# Tuning a minibinder against ketopantoate hydroxymethyltransferase

An exposed β-strand offers backbone hydrogen bonds to almost any strand that lines up with it. The chemical problem is to choose side chains that suit the mixed polar and greasy surface around it. Here the target is ketopantoate hydroxymethyltransferase from Paenibacillus, possibly just one domain of it, and the binder has 67 residues.

Target: MITASVMHELSAHIHGKIAKVVLNGKFEITQFRVKQVTNALVELEYLIPANAVDSVTLIELRDAQNGVISTNHVFVPVPSDTLITQQISVKEVG

Starting binder: MKKKKKKKRYRYRLIKEIEFKSEEDARKVLDELIENGFTDIQYALEKAAKNGNAEISSRLEKEEEEE

Folding the sequences together gives this model.
């Protein structure tokens, strides 16, 4: 059984390092509508403006030094303003 | 007074789960990150997954929202 302290400590550090979202390696989003951690769950919400990119194929979370925290390969067409809710959950298996 | 401005707003949920089998595995990854100052989080997590210390999964879910 993993203690809540270990899972929270990892989650809190991840949360604390997140400074921006980078789409397709180019377009940066620094304003979050939601950026919070609760126990072992990091939650983000941000808006992709309709004219930022035609579609998103890579979503990176980066720190202020451009270190990569999380990479997700995706396909999200952006025909209009698009909200992304992003969650990182730290869990014990089983 | 009449207003009904319907905005279609697309919403996606991107979910990543980092799963550990044991306290030992979780502590090992955390200690490694603490030692390097959390400078290479993605790299450390991928390494943990390759070594079997963690299981990492992600999924993307599409949602539509009407206002």
């Amino acid at each position: 059984m993993i203690t809540a302290s270990v899972m929270h400590e990892l989650s809190a550090h991840i949360h604390g390092k997140i400074a921006k979202v980078v789409l397709n390696g180019k377009f940066e989003i620094t304003q979050f509508r939601v950026k919070q951690v609760t126990n072992a769950l990091v939650e983000l919400e941000y808006l992709i403006p309709a004219n930022a990119v035609d579609s998103v194929t890579l979503i990176e979370l980066r720190d202020a030094q451009n270190g990569v925290i999380s990479t997700n390969h995706v396909f999200v067409p952006v025909p209009s303003d698009t909200l992304i809710t992003q969650q990182i959950s730290v869990k014990e298996v089983g | 007074m009449k207003k009904k401005k319907k905005k279609k707003r697309y919403r996606y949920r991107l979910i990543k789960e980092i799963e550990f089998k044991s306290e030992e595995d979780a502590r090992k990854v955390l200690d490694e990150l603490i030692e390097n100052g959390f400078t290479d989080i993605q790299y450390a997590l991928e390494k943990a997954a390759k070594n079997g210390n963690a299981e990492i999964s992600s999924r993307l879910e599409k949602e539509e929202e009407e206002e």

The binder's first strand pairs with the target's strand at L83 to K91, while its two helices and second strand meet the neighboring surface. All structures and outcomes here come from computation, and none has been measured. Each design is compared with the incumbent, the best so far, which at first is the starting binder. Residues belong to the binder unless marked as the target's.

1. What does Y12L/I41N do? Y12, on the first strand, lies against target V76, T82 and I84, while I41, on the second helix, meets target K17 and I69. Predicted affinity falls. L12 keeps the same partners, and N41 gains a backbone hydrogen bond to target V68 but loses target K17. Both replacements offer less nonpolar surface, which may be the cost.

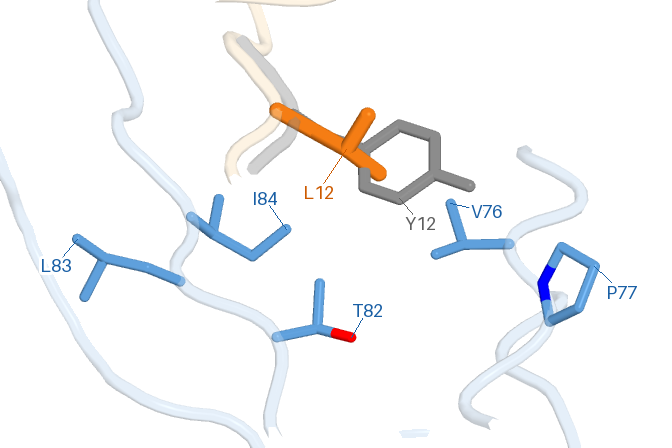
Y12L beside target V76, T82 and I84, with the old side chain gray, the new one orange and the target's residues blue. These views use one predicted model apiece and draw its polar contacts as dashes; the text goes by what most predictions agree on, which may be fewer bonds.

2. How does F20Y/L30R fare? F20 ends the first strand among target I2, L10 and V90, and L30, on the first helix, rests against target E9 and L10. The design is expected to be a much weaker binder. Y20 loses target I2, and R30 forms a salt bridge with target E9 but leaves target L10. Bringing a hydroxyl and a charge to this greasy patch probably costs more than the bridge repays.

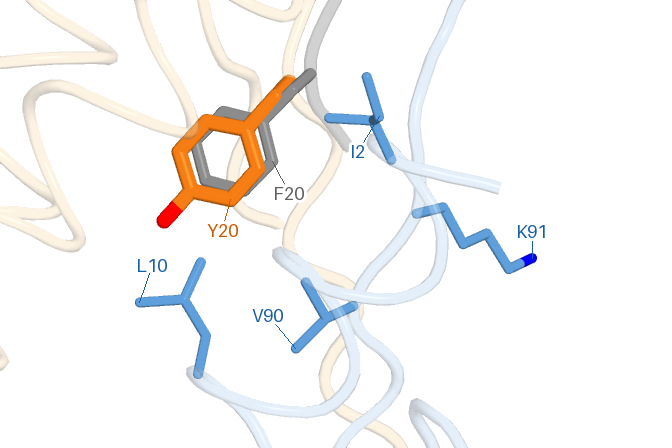
F20Y with target I2, L10 and V90.

3. What about R9Y/Y10F? R9, just before the first strand, touches target L83 and sits near the like charge of target R33, while Y10 leans on target P79. Computed binding hardly moves. Y9 makes no lasting contact, and F10 keeps target P79 and adds target T82, suggesting that the hydroxyl is dispensable. The incumbent stays.

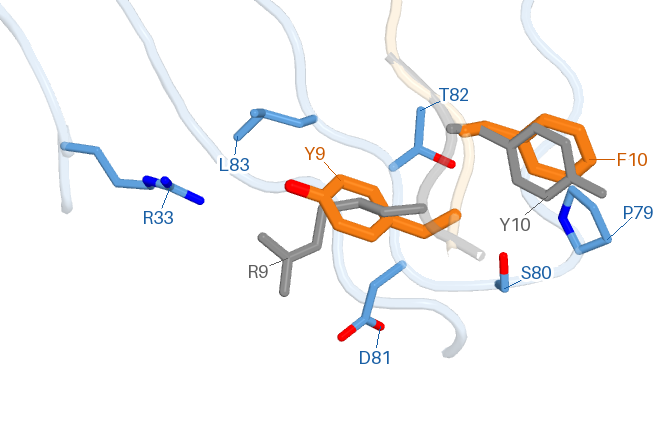
R9Y/Y10F near target R33, P79, T82 and L83.

4. Does K5N/N53M make a difference? Both positions are in loops, and neither residue has a persistent contact with the target. Predicted affinity rises, and this design becomes the incumbent. The new side chains also stay clear of the target, but F20 and A26 switch from target I2 to M7, and E23 gains a hydrogen bond to target E92 involving the backbone. Contacts at the mutated sites cannot explain the gain, which may be indirect.

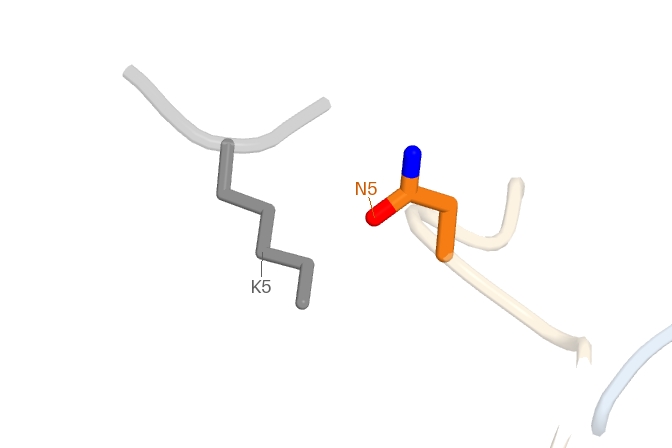
K5N, with the old binder laid onto the new pose and no target residue close enough to draw.

5. What follows from K7I/Q42I? K7 is a loop residue with no regular partner. Q42, on the second helix, lies along target V68, I69 and S70 and hydrogen-bonds to the backbone of target T71. Computed binding goes down sharply. I7 finds no partner either, while I42 loses target V68 and the hydrogen bond. A branched hydrocarbon cannot satisfy an exposed backbone group, so position 42 is the likelier cause.

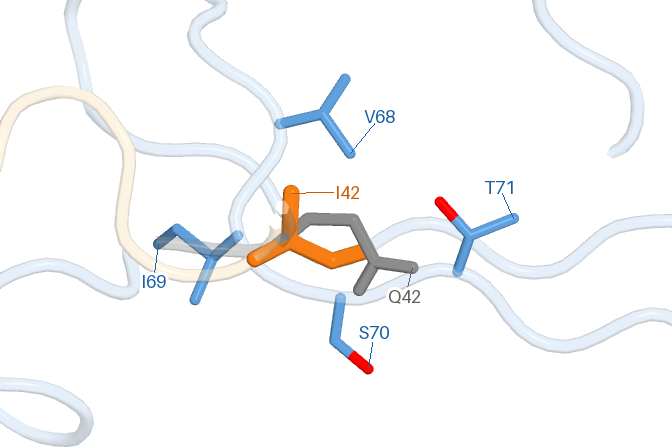
Q42I along target V68, I69, S70 and T71.

6. How does the first strand respond to R11M/K16S? R11 lies across target L83, and K16 hydrogen-bonds to target S70 and the backbone of target T71. The design scores about level with the incumbent. M11 still covers target L83, and S16 gives up the lysine's bonds but keeps the strand pairing and touches target I88. Neither positive charge appears essential.

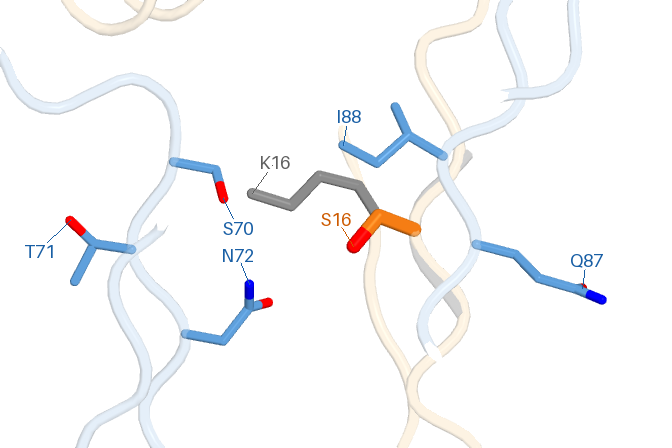
K16S with target S70, T71 and I88.

7. Where does Y10D/L33F lead? Y10 rests on target P79 and makes backbone bonds to target D81 and L83, while L33, on the first helix, only grazes target L10. The pair is predicted to impair binding. F33 settles against target L10, but D10 loses both target P79 and the bond to target D81. Replacing a ring with a carboxylate near another aspartate is a plausible penalty.

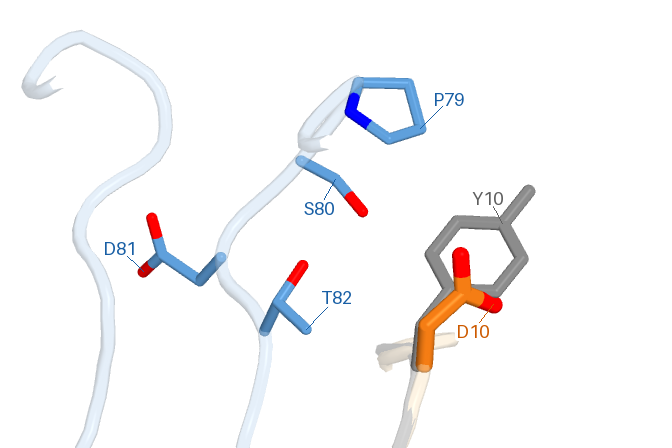
Y10D near target P79, D81 and T82.

8. What happens with K8N/I18S? K8, in the opening loop, has a backbone-mediated hydrogen bond to target S80, and I18 pairs its backbone with target S89 and K91. Predicted affinity falls steeply. All these bonds survive, although K16 loses its bond to target S70, so the contacts explain little of the drop. Serine favors strands less than isoleucine does and buries less surface, so it may loosen this stretch.

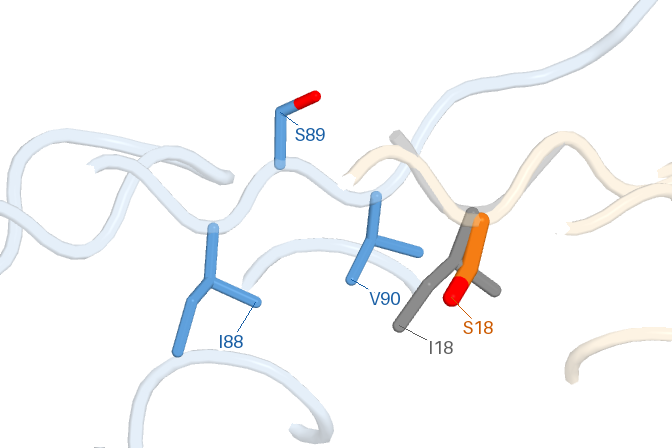
I18S opposite target I88, S89 and V90.

9. How does the first helix take A26T/L33H? A26 touches target M7, and L33 brushes target L10. The design scores below the incumbent. T26 shifts to target V6, H33 turns to target H13, and F20 loses target M7. Threonine sits poorly in helices and both new residues are more polar, so either could unsettle the fit.

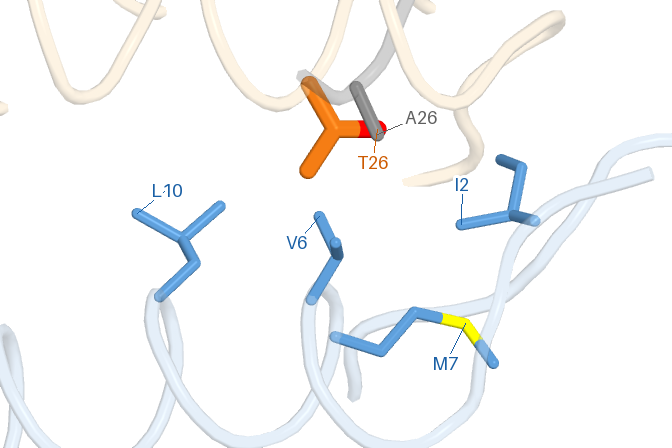
A26T facing target V6, M7 and L10.

10. What comes of I15T/E19V? Both are in the first strand, where I15 skims target Q87 and E19 lies against target K91 and V93. Computed binding goes up, making this the new incumbent, with K5N/N53M retained. T15 and V19 keep the same neighbors, while new contacts link G37 to target K17, S58 to target N72 and L60 to target V74. Valine suits a strand and a nonpolar neighbor, which may help, but the two mutations are not tested separately.

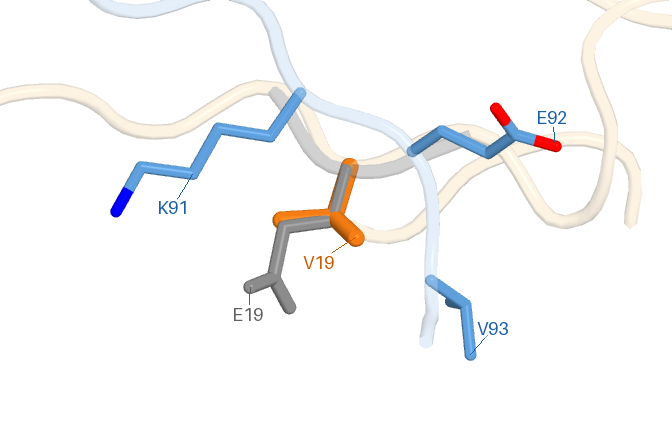
E19V beside target K91, E92 and V93.

11. What is the effect of K16T/D40N? K16 reaches target S70 and T71 through hydrogen bonds, and D40, in the loop before the second helix, has only a glancing contact with target V68. Predicted affinity is essentially unchanged. Like serine before it, T16 trades those bonds for contact with target I88, and N40 has no consistent partner. Position 16 seems content with a short side chain.

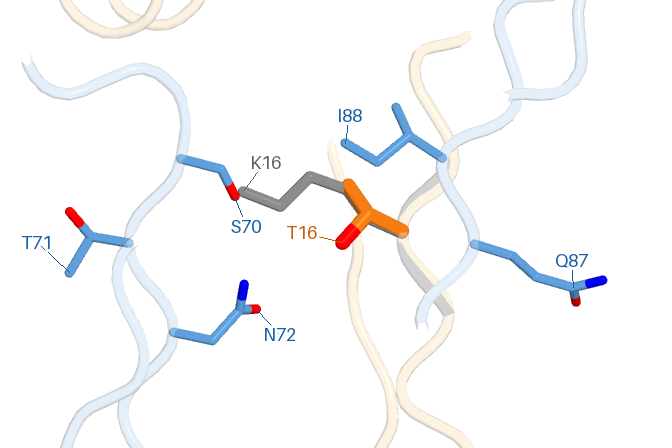
K16T with target S70, T71 and I88.

12. And D40N/N51K? D40 sits at the fringe of target V68, while N51, on the second helix, has no stable target contact. The design is expected to bind about as well as the incumbent. N40 remains marginal and K51 engages nothing, so these changes of charge probably lie too far out to matter.

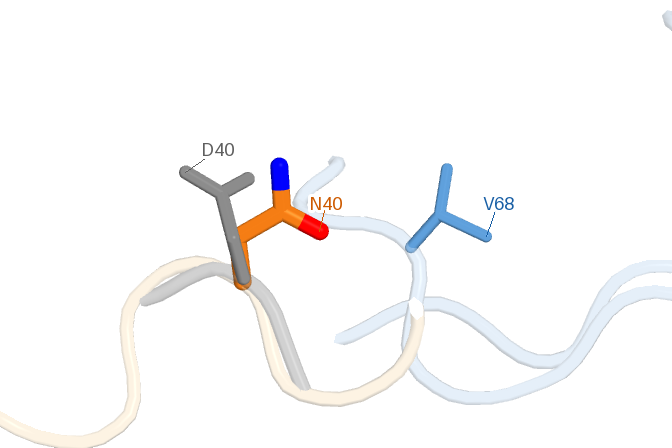
D40N next to target V68.

13. What does L14I/F38H bring? L14, midway along the first strand, meets target N72 and Q86, and F38, in the loop between the helices, lies against target H13 and K17. Computed binding holds steady. I14 exchanges target N72 for I84, and H38 drifts off the target. L30 and L33 now touch target H13, perhaps making up for the lost ring.

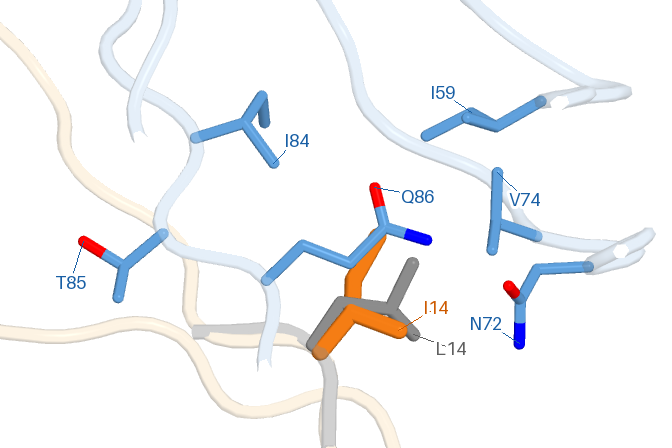
L14I among target N72, I84 and Q86.

14. How does A26L/E63L compare? A26 contacts target M7, and E63, in the binder's tail, has no fixed partner. The result is a near tie in predicted affinity. L26 reaches target V6, M7 and L10, L63 stays free, and R11 and R13 lose their contacts with target T85 and Q87. There is apparently room for leucine at position 26, though more contact brings no net gain here.

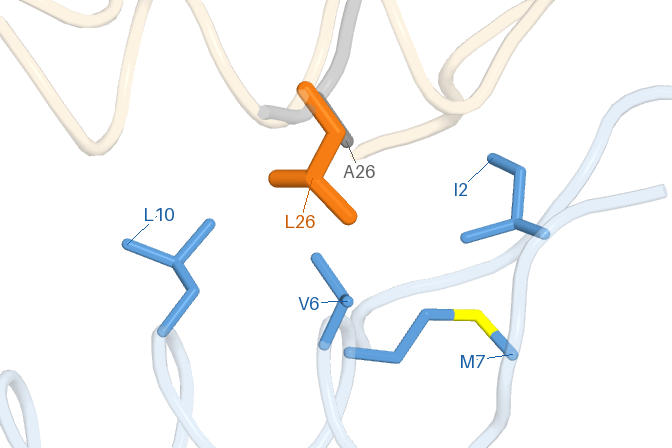
A26L against target V6, M7 and L10.

15. What results from L14R/S22A? L14 sits against target N72 and Q86, and S22, just before the first helix, lightly touches target M7 and E92. The design scores far below the incumbent. A22 still grazes target E92 and R14 gains a hydrogen bond to target N72, but K16 and Q42 lose contacts with target T71 and I69, respectively. Since isoleucine is tolerated at position 14, a long, charged side chain probably crowds this site.

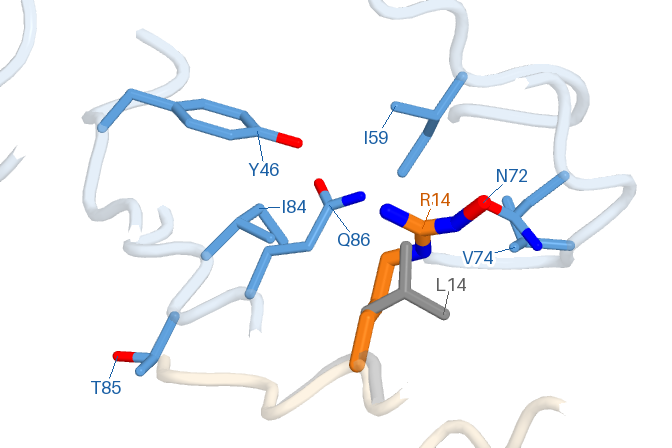
L14R among target I59, N72, V74, I84 and Q86.

16. What does I18L/F20L change? Both residues make backbone bonds to the target, and the ring of F20 nestles among target M7, L10 and V90. A weaker binder is predicted. The backbone bonds persist, but L20 loses touch with that whole cluster. Leucine may be too small for the site, and losing isoleucine's strand preference at position 18 could add to the cost.

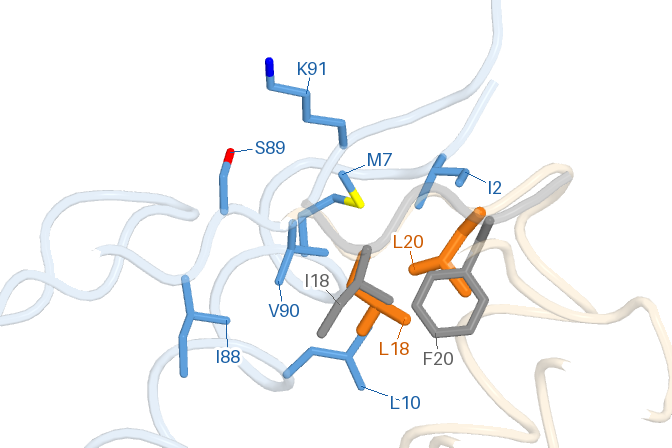
I18L/F20L with target M7, L10, S89, V90 and K91.

17. How does Y12W/Q42R turn out? Y12 covers target V76, T82 and I84, while Q42 runs along target V68 to T71 and bonds to the backbone there. Computed binding stays about where it was, so the incumbent remains. W12 swaps target T82 for P77, and R42 keeps target V68 and I69 and hydrogen-bonds to target T71. Retaining a ring at 12 and a long hydrogen-bond donor at 42 seems to be enough.

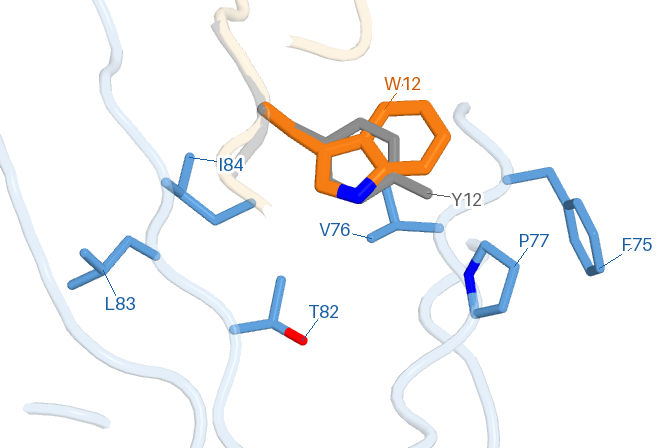
Y12W with target V76, P77, T82 and I84.

The best design overall is design 10, which carries K5N/I15T/E19V/N53M. Its interface is modelled with confidence, and it is expected to be a stronger binder than the start.

Final binder: MKKKNKKKRYRYRLTKEIVFKSEEDARKVLDELIENGFTDIQYALEKAAKNGMAEISSRLEKEEEEE

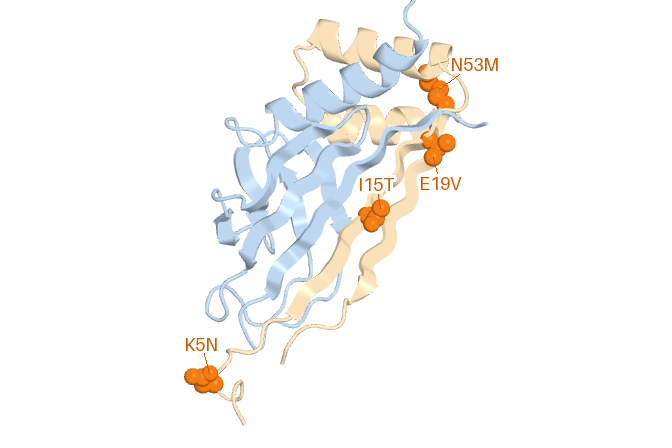
The final complex, with the target pale blue, the binder pale orange and the side chains that differ from the start as orange spheres.

What does this target want? Because mutations come in pairs, preferences at single positions are inferences. The predictions favor a continuous strand from binder positions 10 to 20, paired with the target from D81 to V93. Along it they favor aromatic rings at 10 and 12, over target P79, V76 and I84; leucine or isoleucine at 14; isoleucine at 18; and phenylalanine at 20, against target M7, L10 and V90. Threonine at 15 and valine at 19 are favored together, as are asparagine at 5 and methionine at 53.

On the helices, the predictions favor alanine or leucine at 26, nonpolar residues at 30 and 41, and glutamine or arginine at 42 to reach target T71. Positions 9, 11, 16, 38, 40, 51 and 63 tolerate the changes tried. The predictions argue against aspartate at 10, arginine at 14 or 30, smaller aliphatic residues in place of the rings at 12 and 20, polar groups at 18, 20 or 26, and a side chain that cannot hydrogen-bond at 42.